Researcher: The target is a DHHA1 domain-containing protein from a Flavobacteriales bacterium, possibly just one domain of it: MNYGLSVKGVRLAAFFMERPDRVKISMRSKGLLPVDRFLSAHFDGGGHANAAGGQSTAPLPEVVARFMELLPSFIAAHPE

The starting binder is an antibody Fv, numbered sequentially along each chain: VH: EVQLVESGGGLVQPGGSLRLSCAASGFDLGLYLIHWVRQAPGKGLEWVASIFAVFGFTSYADSVKGRFTISADTSKNTAYLQMNSLRAEDTAVYYCARTEKLAIYYWGQGTLVTVSS VL: DIQMTQSPSSLSASVGDRVTITCRASQSNSNLLAWYQQKPGKAPKLLIYSASTLKSGVPSRFSGSRSGTDFTLTISSLQPEDFATYYCQQQNINTYTFGQGTKVEIK

The two are predicted to dock like this:
């Protein structure tokens, strides 16, 4: 199952892809929003500042809920 | 201190419309998941709708889809529930609430909506 | 959507009794289940989140547990202030479902 999120007013998108053994996360951003640091800190991830991947073995509902809880404070810590 | 204050409840005829407001203080409403949860007299809790303004995210219970619209005005730090095509079964106390720690954590005092001829 | 079946719908108990309330989810999904206490004329209060994590300031006589699709709230020794209605609430993606409630009354 795939699930997508974008952030209003910020050039950021996230996609969640359910796999048999884990949920994979893909994030893209523009500007000075280092999504690789977000994913490495919280979702076993990495990549480039504006294009990064992550993952979790939690069920998709928990992954999405946790992502949505954590992201706003990360955005606030990296104002443009 | 986190506070949520609902307003706009009242008596309305079936088929009518009403807009509820949820004024938030102590936090930036747009950065948190906000819910409307209702409780009919003598009945249990029923989730109605949610908004996460920073994500442009909204979600609705099947019982209200197409009739109710949740929205937010972040400049006023206020969420709204526009209720159209109201029915007797929509009679309830409507609570505004905020998620924290992946749970519906903070609750307002509620506002009563009565749908009656 | 996940449906939550809460039982019992009501119970009578004495101060000091052990009280157990159960919510069964229609399908196994996640640990995103919360328990709430509500007294007449007041908004609900969160007791437990993530199935078993006690909210700060909630007395330790409250506990939550999970076995498969069965979630349980236990009050180890009922106190006078615990007479209230209790609700479970499950979160899925984009949807939130409350159990029907359990009214705990004084015997």
């Amino acid at each position: 199952m795939n699930y997508g999120l974008s952030v209003k007013g910020v050039r950021l998108a996230a996609f969640f892809m359910e796999r048999p053994d884990r949920v994979k996360i893909s994030m893209r951003s523009k500007g000075l929003l280092p999504v690789d640091r977000f994913l490495s800190a919280h979702f076993d991830g990495g990549g480039h500042a504006n294009a990064a991947g992550g993952q979790s073995t939690a069920p998709l509902p928990e992954v999405v809920a946790r992502f949505m809880e954590l992201l706003p404070s990360f955005i606030a810590a990296h104002p443009e | 201190e986190v506070q949520l204050v609902e307003s706009g409840g009242g008596l309305v005829q079936p088929g009518g419309s009403l807009r509820l407001s949820c004024a938030a203080s102590g936090f930036d409403l747009g950065l948190y998941l906000i819910h409307w949860v209702r409780q009919a007299p003598g009945k249990g809790l029923e989730w109605v709708a949610s908004i996460f303004a920073v994500f442009g995210f909204t979600s609705y219970a099947d019982s209200v889809k197409g009739r109710f619209t949740i929205s937010a005005d972040t400049s006023k730090n206020t969420a709204y529930l526009q209720m159209n095509s109201l029915r007797a079964e929509d009679t309830a106390v409507y609570y505004c609430a905020r998620t924290e720690k992946l749970a519906i954590y903070y609750w307002g005092q509620g506002t009563l909506v009565t749908v009656s001829s | 959507d996940i449906q939550m079946t809460q039982s019992p719908s009501s119970l009578s108990a004495s101060v000091g009794d052990r009280v157990t309330i159960t919510c069964r989810a229609s399908q196994s999904n996640s640990n995103l289940l919360a328990w709430y206490q509500q007294k007449p004329g007041k908004a609900p209060k969160l007791l437990i989140y993530s199935a078993s994590t006690l909210k700060s300031g909630v007395p330790s006589r409250f506990s939550g547990s999970r076995s498969g699709t069965d979630f349980t709230l236990t009050i180890s020794s009922l106190q006078p202030e615990d007479f209230a209605t209790y609700y479970c609430q499950q979160q899925n993606i984009n949807t939130y479902t409350f159990g029907q409630g359990t009214k705990v009354e004084i015997k």

Where does it sit?

Modeller: Mostly on the target's helical stretch from Leu60 to Ala76, with strand residues Tyr3 and Val7 and loop residue Lys8 alongside. VH covers the area around Met68 and Pro72, while VL meets Tyr3, Pro61 and Glu62. Every structure and outcome here is a model's prediction, with nothing measured.

Researcher: VL Leu32, in CDR-L1, rests against target Glu62. What does L32Y do?

Modeller: It ranks far worse than the start, and the complex cannot be placed reliably. The ring may be too bulky to fit beside the helix.

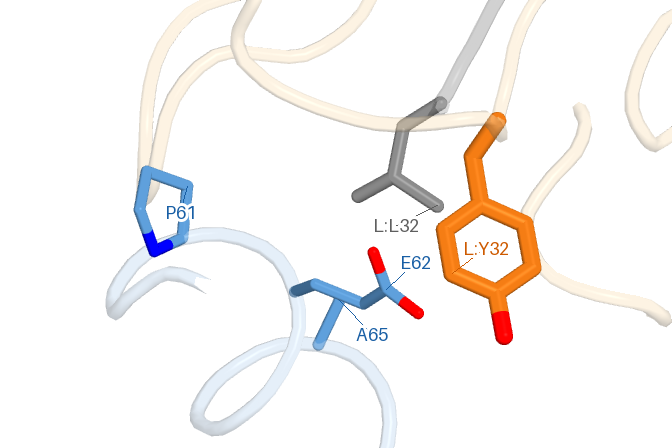
VL L32Y near target Pro61, Glu62 and Ala65, with the old side chain gray, the new one orange and target residues blue. Each close-up shows one of several predicted models, with close polar atoms joined by dashes; the text counts only contacts that most of the models share.

Researcher: VL Ile93, in CDR-L3, lies against target Tyr3, Leu60 and Pro61. How about I93D?

Modeller: That candidate also ranks far worse, with no dependable pose. A carboxylate probably pays heavily for shedding water against such a nonpolar patch.

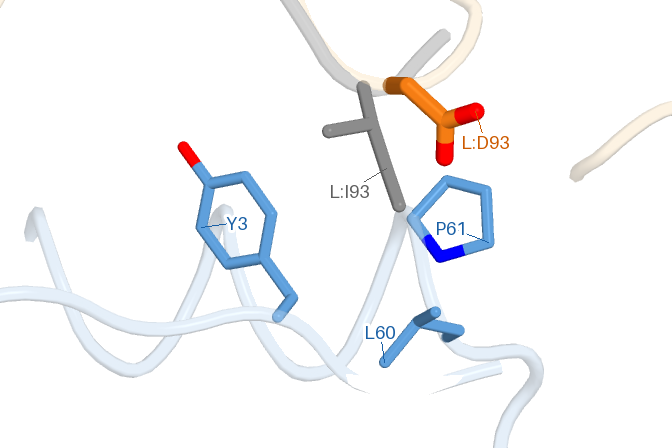
VL I93D overlaid on the incumbent's pose, with target Tyr3, Leu60 and Pro61.

Researcher: VH Gly56, in CDR-H2, only grazes target Lys8. And G56S?

Modeller: It ranks worse. Serine grazes Lys8 too, so the contacts offer no explanation. The loop may need a backbone shape that glycine adopts more easily.

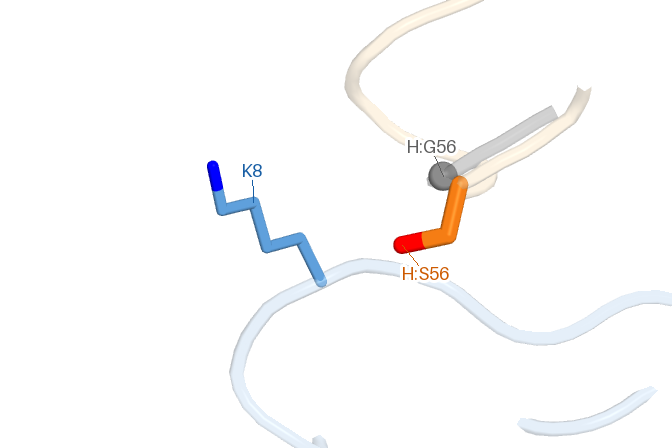
VH G56S beside target Lys8.

Researcher: VL Asn31 hydrogen-bonds to target Glu62 through its backbone. What happens with N31D?

Modeller: The candidate ranks worse and its placement becomes uncertain. Aspartate keeps the backbone group but brings a negative charge, which Glu62 likely repels.

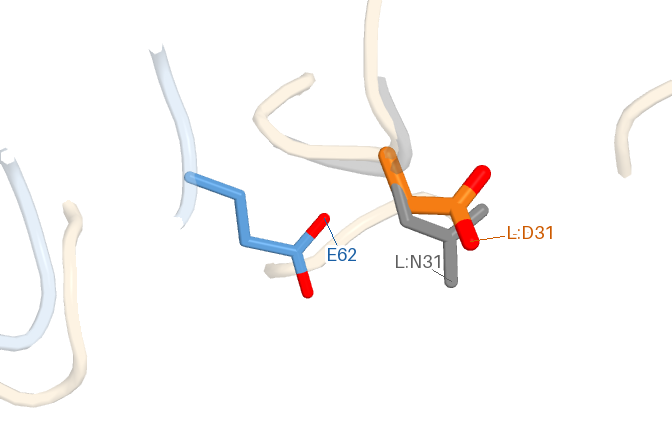
VL N31D beside target Glu62.

Researcher: VL Ser30 also touches that glutamate. How does S30R fare?

Modeller: Far worse in the ranking, and no trustworthy pose emerges. The charges are complementary, but there may be room here only for a small side chain.

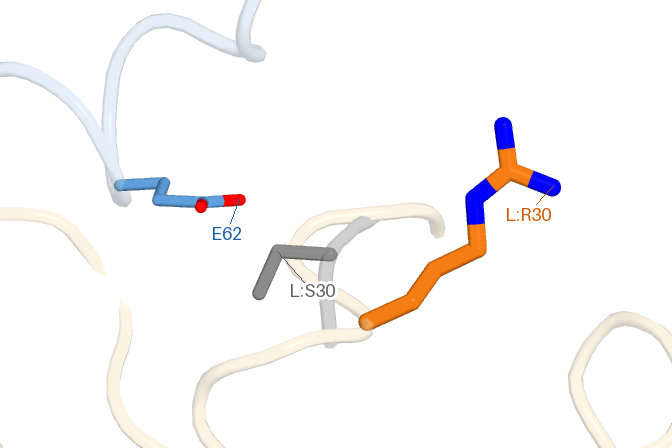
VL S30R beside target Glu62.

Researcher: VH Phe55, in CDR-H2, contacts target Leu5, Val7, Met68, Leu71 and Pro72. What about F55L?

Modeller: This ranks better and becomes the incumbent. Leucine keeps Val7, Met68 and Leu71, and takes over the backbone hydrogen bond to Lys8 from VH Val54. Val54 now meets target Pro72 and VL Ser30 meets Pro61, while VH Lys101 and Leu102 lose their backbone bonds to Glu69. A smaller hydrophobic side chain may let the loop settle more comfortably between strand and helix.

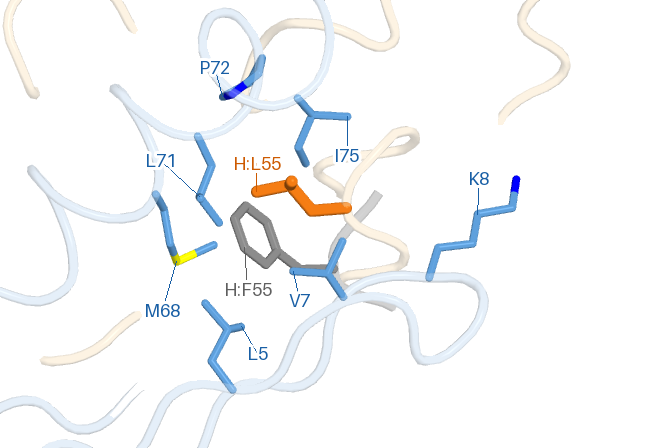
VH F55L among target Leu5, Val7, Lys8, Met68, Leu71, Pro72 and Ile75.

Researcher: With that carried forward, take VL Leu32 again, still against target Glu62. What does L32I give?

Modeller: A candidate that ranks far worse. Isoleucine still touches Glu62, but VL Ser30 loses its contact with that residue and VL Asn31 loses its backbone bond. The size is unchanged, so branching nearer the backbone probably disturbs the loop.

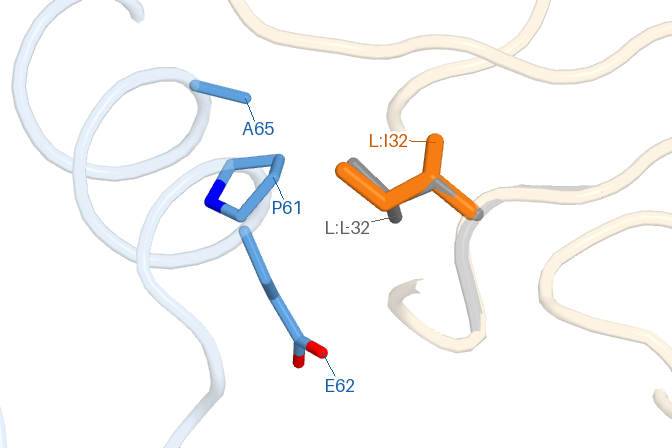
VL L32I near target Pro61, Glu62 and Ala65.

Researcher: VL Asn92, in CDR-L3, just brushes target Pro61. And N92F?

Modeller: It ranks about level, so the incumbent stays. The ring lies against target Met1 and Pro61, and VL Leu32 also reaches Pro61. However, the hydrogen bonds from VH Leu55 to target Lys8 and from VL Asn94 to target Tyr3 disappear. The gains and losses may cancel.

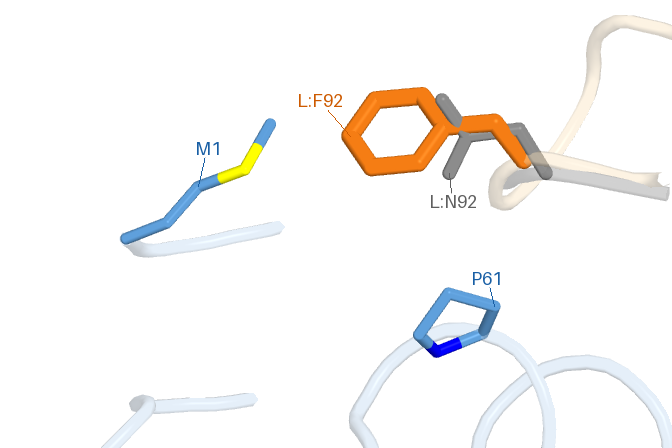
VL N92F with target Met1 and Pro61.

Researcher: In the incumbent, VL Ile93 touches target Val64 as well as Tyr3, Leu60 and Pro61. What about I93G?

Modeller: That ranks far worse, leaving the pose in doubt. Glycine adds no charge, so together with the aspartate result it suggests that the patch needs a nonpolar side chain to cover it.

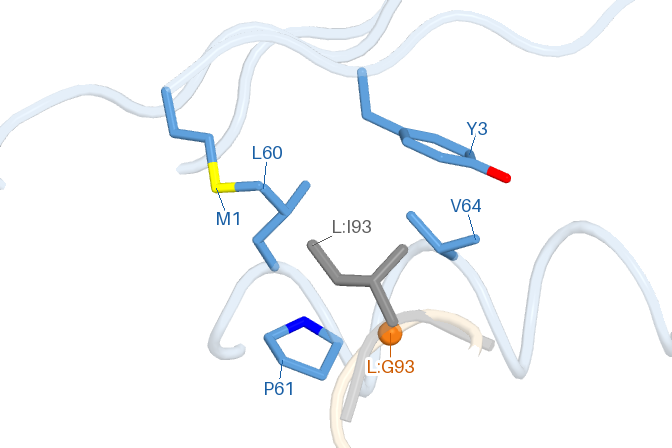
VL I93G overlaid on the incumbent's pose, with target Met1, Tyr3, Leu60, Pro61 and Val64.

Researcher: Back to VL Asn31 and its backbone bond to target Glu62. How does N31R compare?

Modeller: The ranking is essentially unchanged, and the mutation is not kept. Arginine forms a salt bridge with Glu62 in place of that bond, while VL Ser30 loses touch with the glutamate. This position seems to accept positive charge more readily than negative, without a net gain.

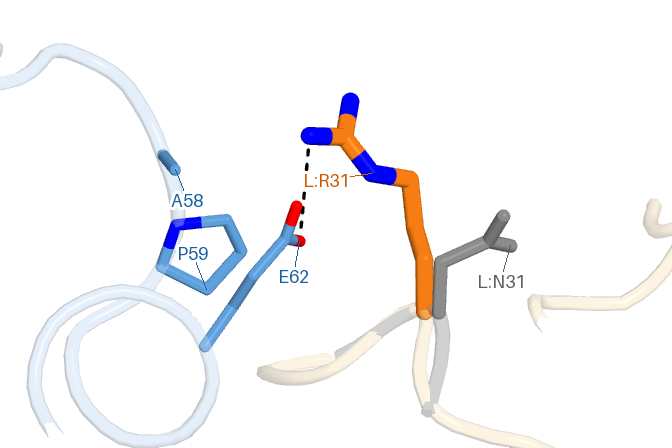
VL N31R with target Ala58, Pro59 and Glu62.

Researcher: Next door, VL Leu32 leans on the same glutamate. What does L32R do?

Modeller: It ranks far worse, without a credible pose. Any attraction to Glu62 is apparently outweighed by losing leucine's fit.

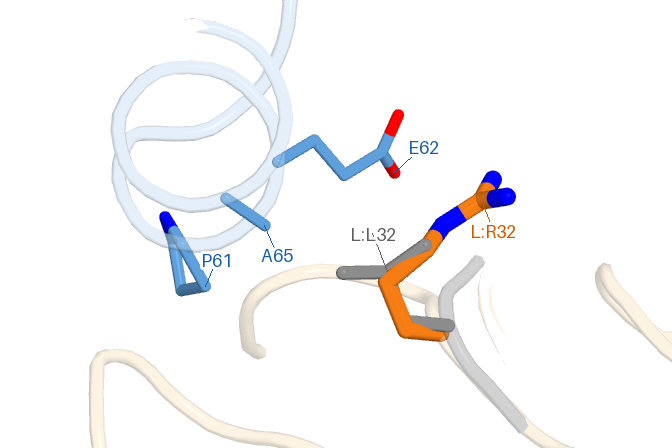
VL L32R overlaid on the incumbent's pose, with target Pro61, Glu62 and Ala65.

Researcher: And L32K, replacing that VL leucine against Glu62 with a different positive side chain?

Modeller: Lysine ranks far worse too, and the placement is unreliable. It is slimmer than arginine, but a long, charged chain is probably a poor substitute for a compact nonpolar one.

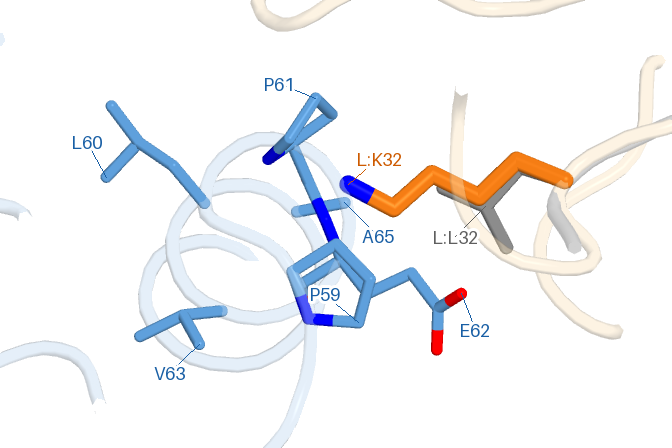
VL L32K overlaid on the incumbent's pose, with target Pro59 through Val63 and Ala65.

Researcher: What about VL L32F, putting a nonpolar ring at that Glu62 contact?

Modeller: Again the candidate ranks far worse, with no settled pose. Tyrosine's hydroxyl is therefore unlikely to explain the earlier result. Since rings, positive chains and even isoleucine all fall short, leucine's particular shape seems to matter.

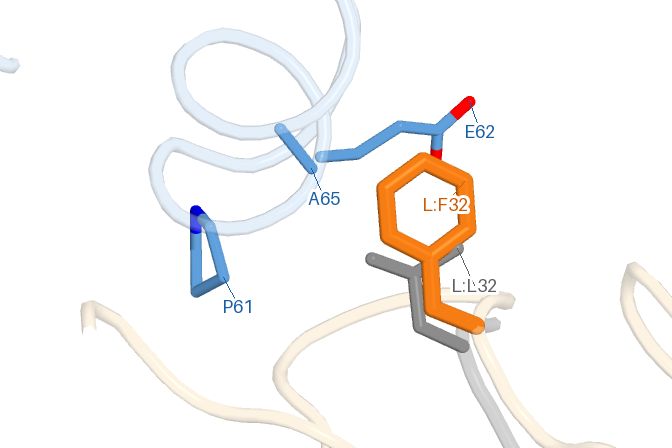
VL L32F near target Pro61, Glu62 and Ala65.

Researcher: VH Leu55 contacts target Val7, Met68 and Leu71, with a backbone bond to Lys8. How does L55Y do?

Modeller: It ranks worse. Tyrosine adds Leu5 and Pro72 and hydrogen-bonds to the Met68 backbone. The Lys8 bond shifts back to VH Val54, which leaves Pro72, and VL Asn94 loses its bond to Tyr3. This resembles the phenylalanine arrangement, suggesting that a ring touches more of the target but seats the loop less well.

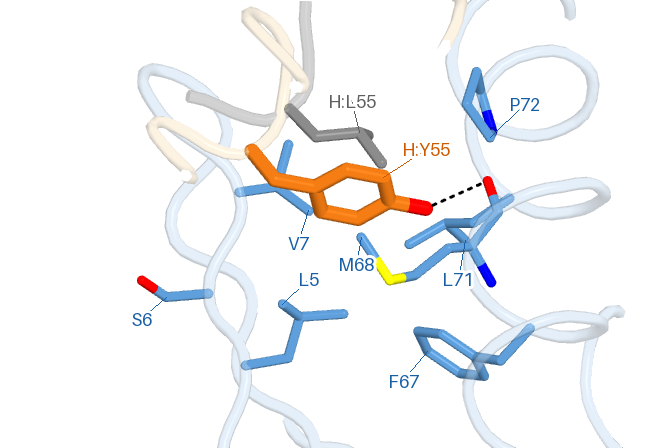
VH L55Y among target Leu5, Ser6, Val7, Phe67, Met68, Leu71 and Pro72.

Researcher: VL Gln91, in CDR-L3, makes only faint contact with target Pro61 and Ala65. And Q91R?

Modeller: Arginine ranks better, giving a new incumbent that also retains VH F55L. It sits more fully against Ala65, so its longer side chain may fill a gap. Positive charge might also suit a helix bearing Glu62 and Glu69, though no salt bridge appears.

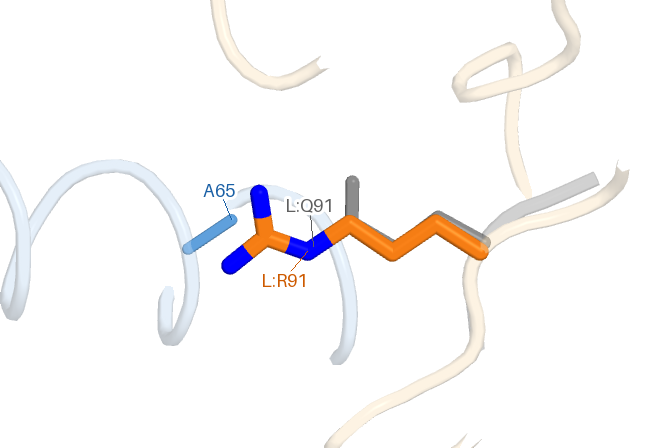
VL Q91R beside target Ala65.

Researcher: VH Phe52, in CDR-H2, lies against target Met68 and Pro72. What does F52I do?

Modeller: This candidate ranks better and is carried forward. Isoleucine keeps both contacts, and VH Leu31 regains Pro72, while VH Leu55 gives up Met68. Removing the ring may let the neighbouring loops sit closer to the helix, though the contacts alone don't establish that.

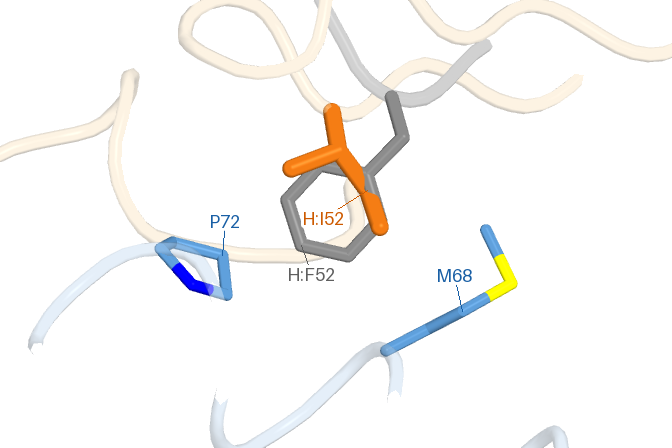
VH F52I with target Met68 and Pro72.

Researcher: Which design comes out best overall?

Modeller: The one combining VH F52I, VH F55L and VL Q91R. It ranks far better than the start, and its interface is predicted with confidence. Its sequence is: VH: EVQLVESGGGLVQPGGSLRLSCAASGFDLGLYLIHWVRQAPGKGLEWVASIIAVLGFTSYADSVKGRFTISADTSKNTAYLQMNSLRAEDTAVYYCARTEKLAIYYWGQGTLVTVSS VL: DIQMTQSPSSLSASVGDRVTITCRASQSNSNLLAWYQQKPGKAPKLLIYSASTLKSGVPSRFSGSRSGTDFTLTISSLQPEDFATYYCQQRNINTYTFGQGTKVEIK

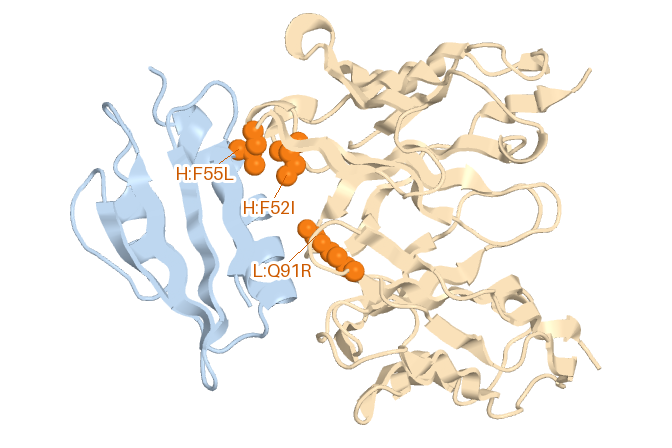
The whole final complex, with the target pale blue, the binder pale orange and side chains that differ from the start as orange spheres.

Researcher: So what does this target want from a binder?

Modeller: The predictions favor nonpolar cover for target Val7, Met68, Leu71 and Pro72, with aliphatic Ile52 and Leu55 in VH preferred over the aromatics tried there. VH Leu31, Val54 and Phe57 complete that surface, and glycine is preferred to serine at VH 56. VH Leu102 covers target Ala65 and bonds to Glu69 through its backbone, though it goes unvaried here.

In VL, they favor Ile93 over target Tyr3, Leu60, Pro61 and Val64, with Asn94 bonding to Tyr3 and Arg91 against Ala65. Around target Glu62, they favor a small residue at VL 30, asparagine or arginine at 31, and specifically leucine at 32. They argue against aspartate at VL 31 or 93, removing the side chain at 93, and placing long positive residues at 30 or 32 just because a glutamate is near. On this surface, fit appears to count for more than extra contacts or matching charges.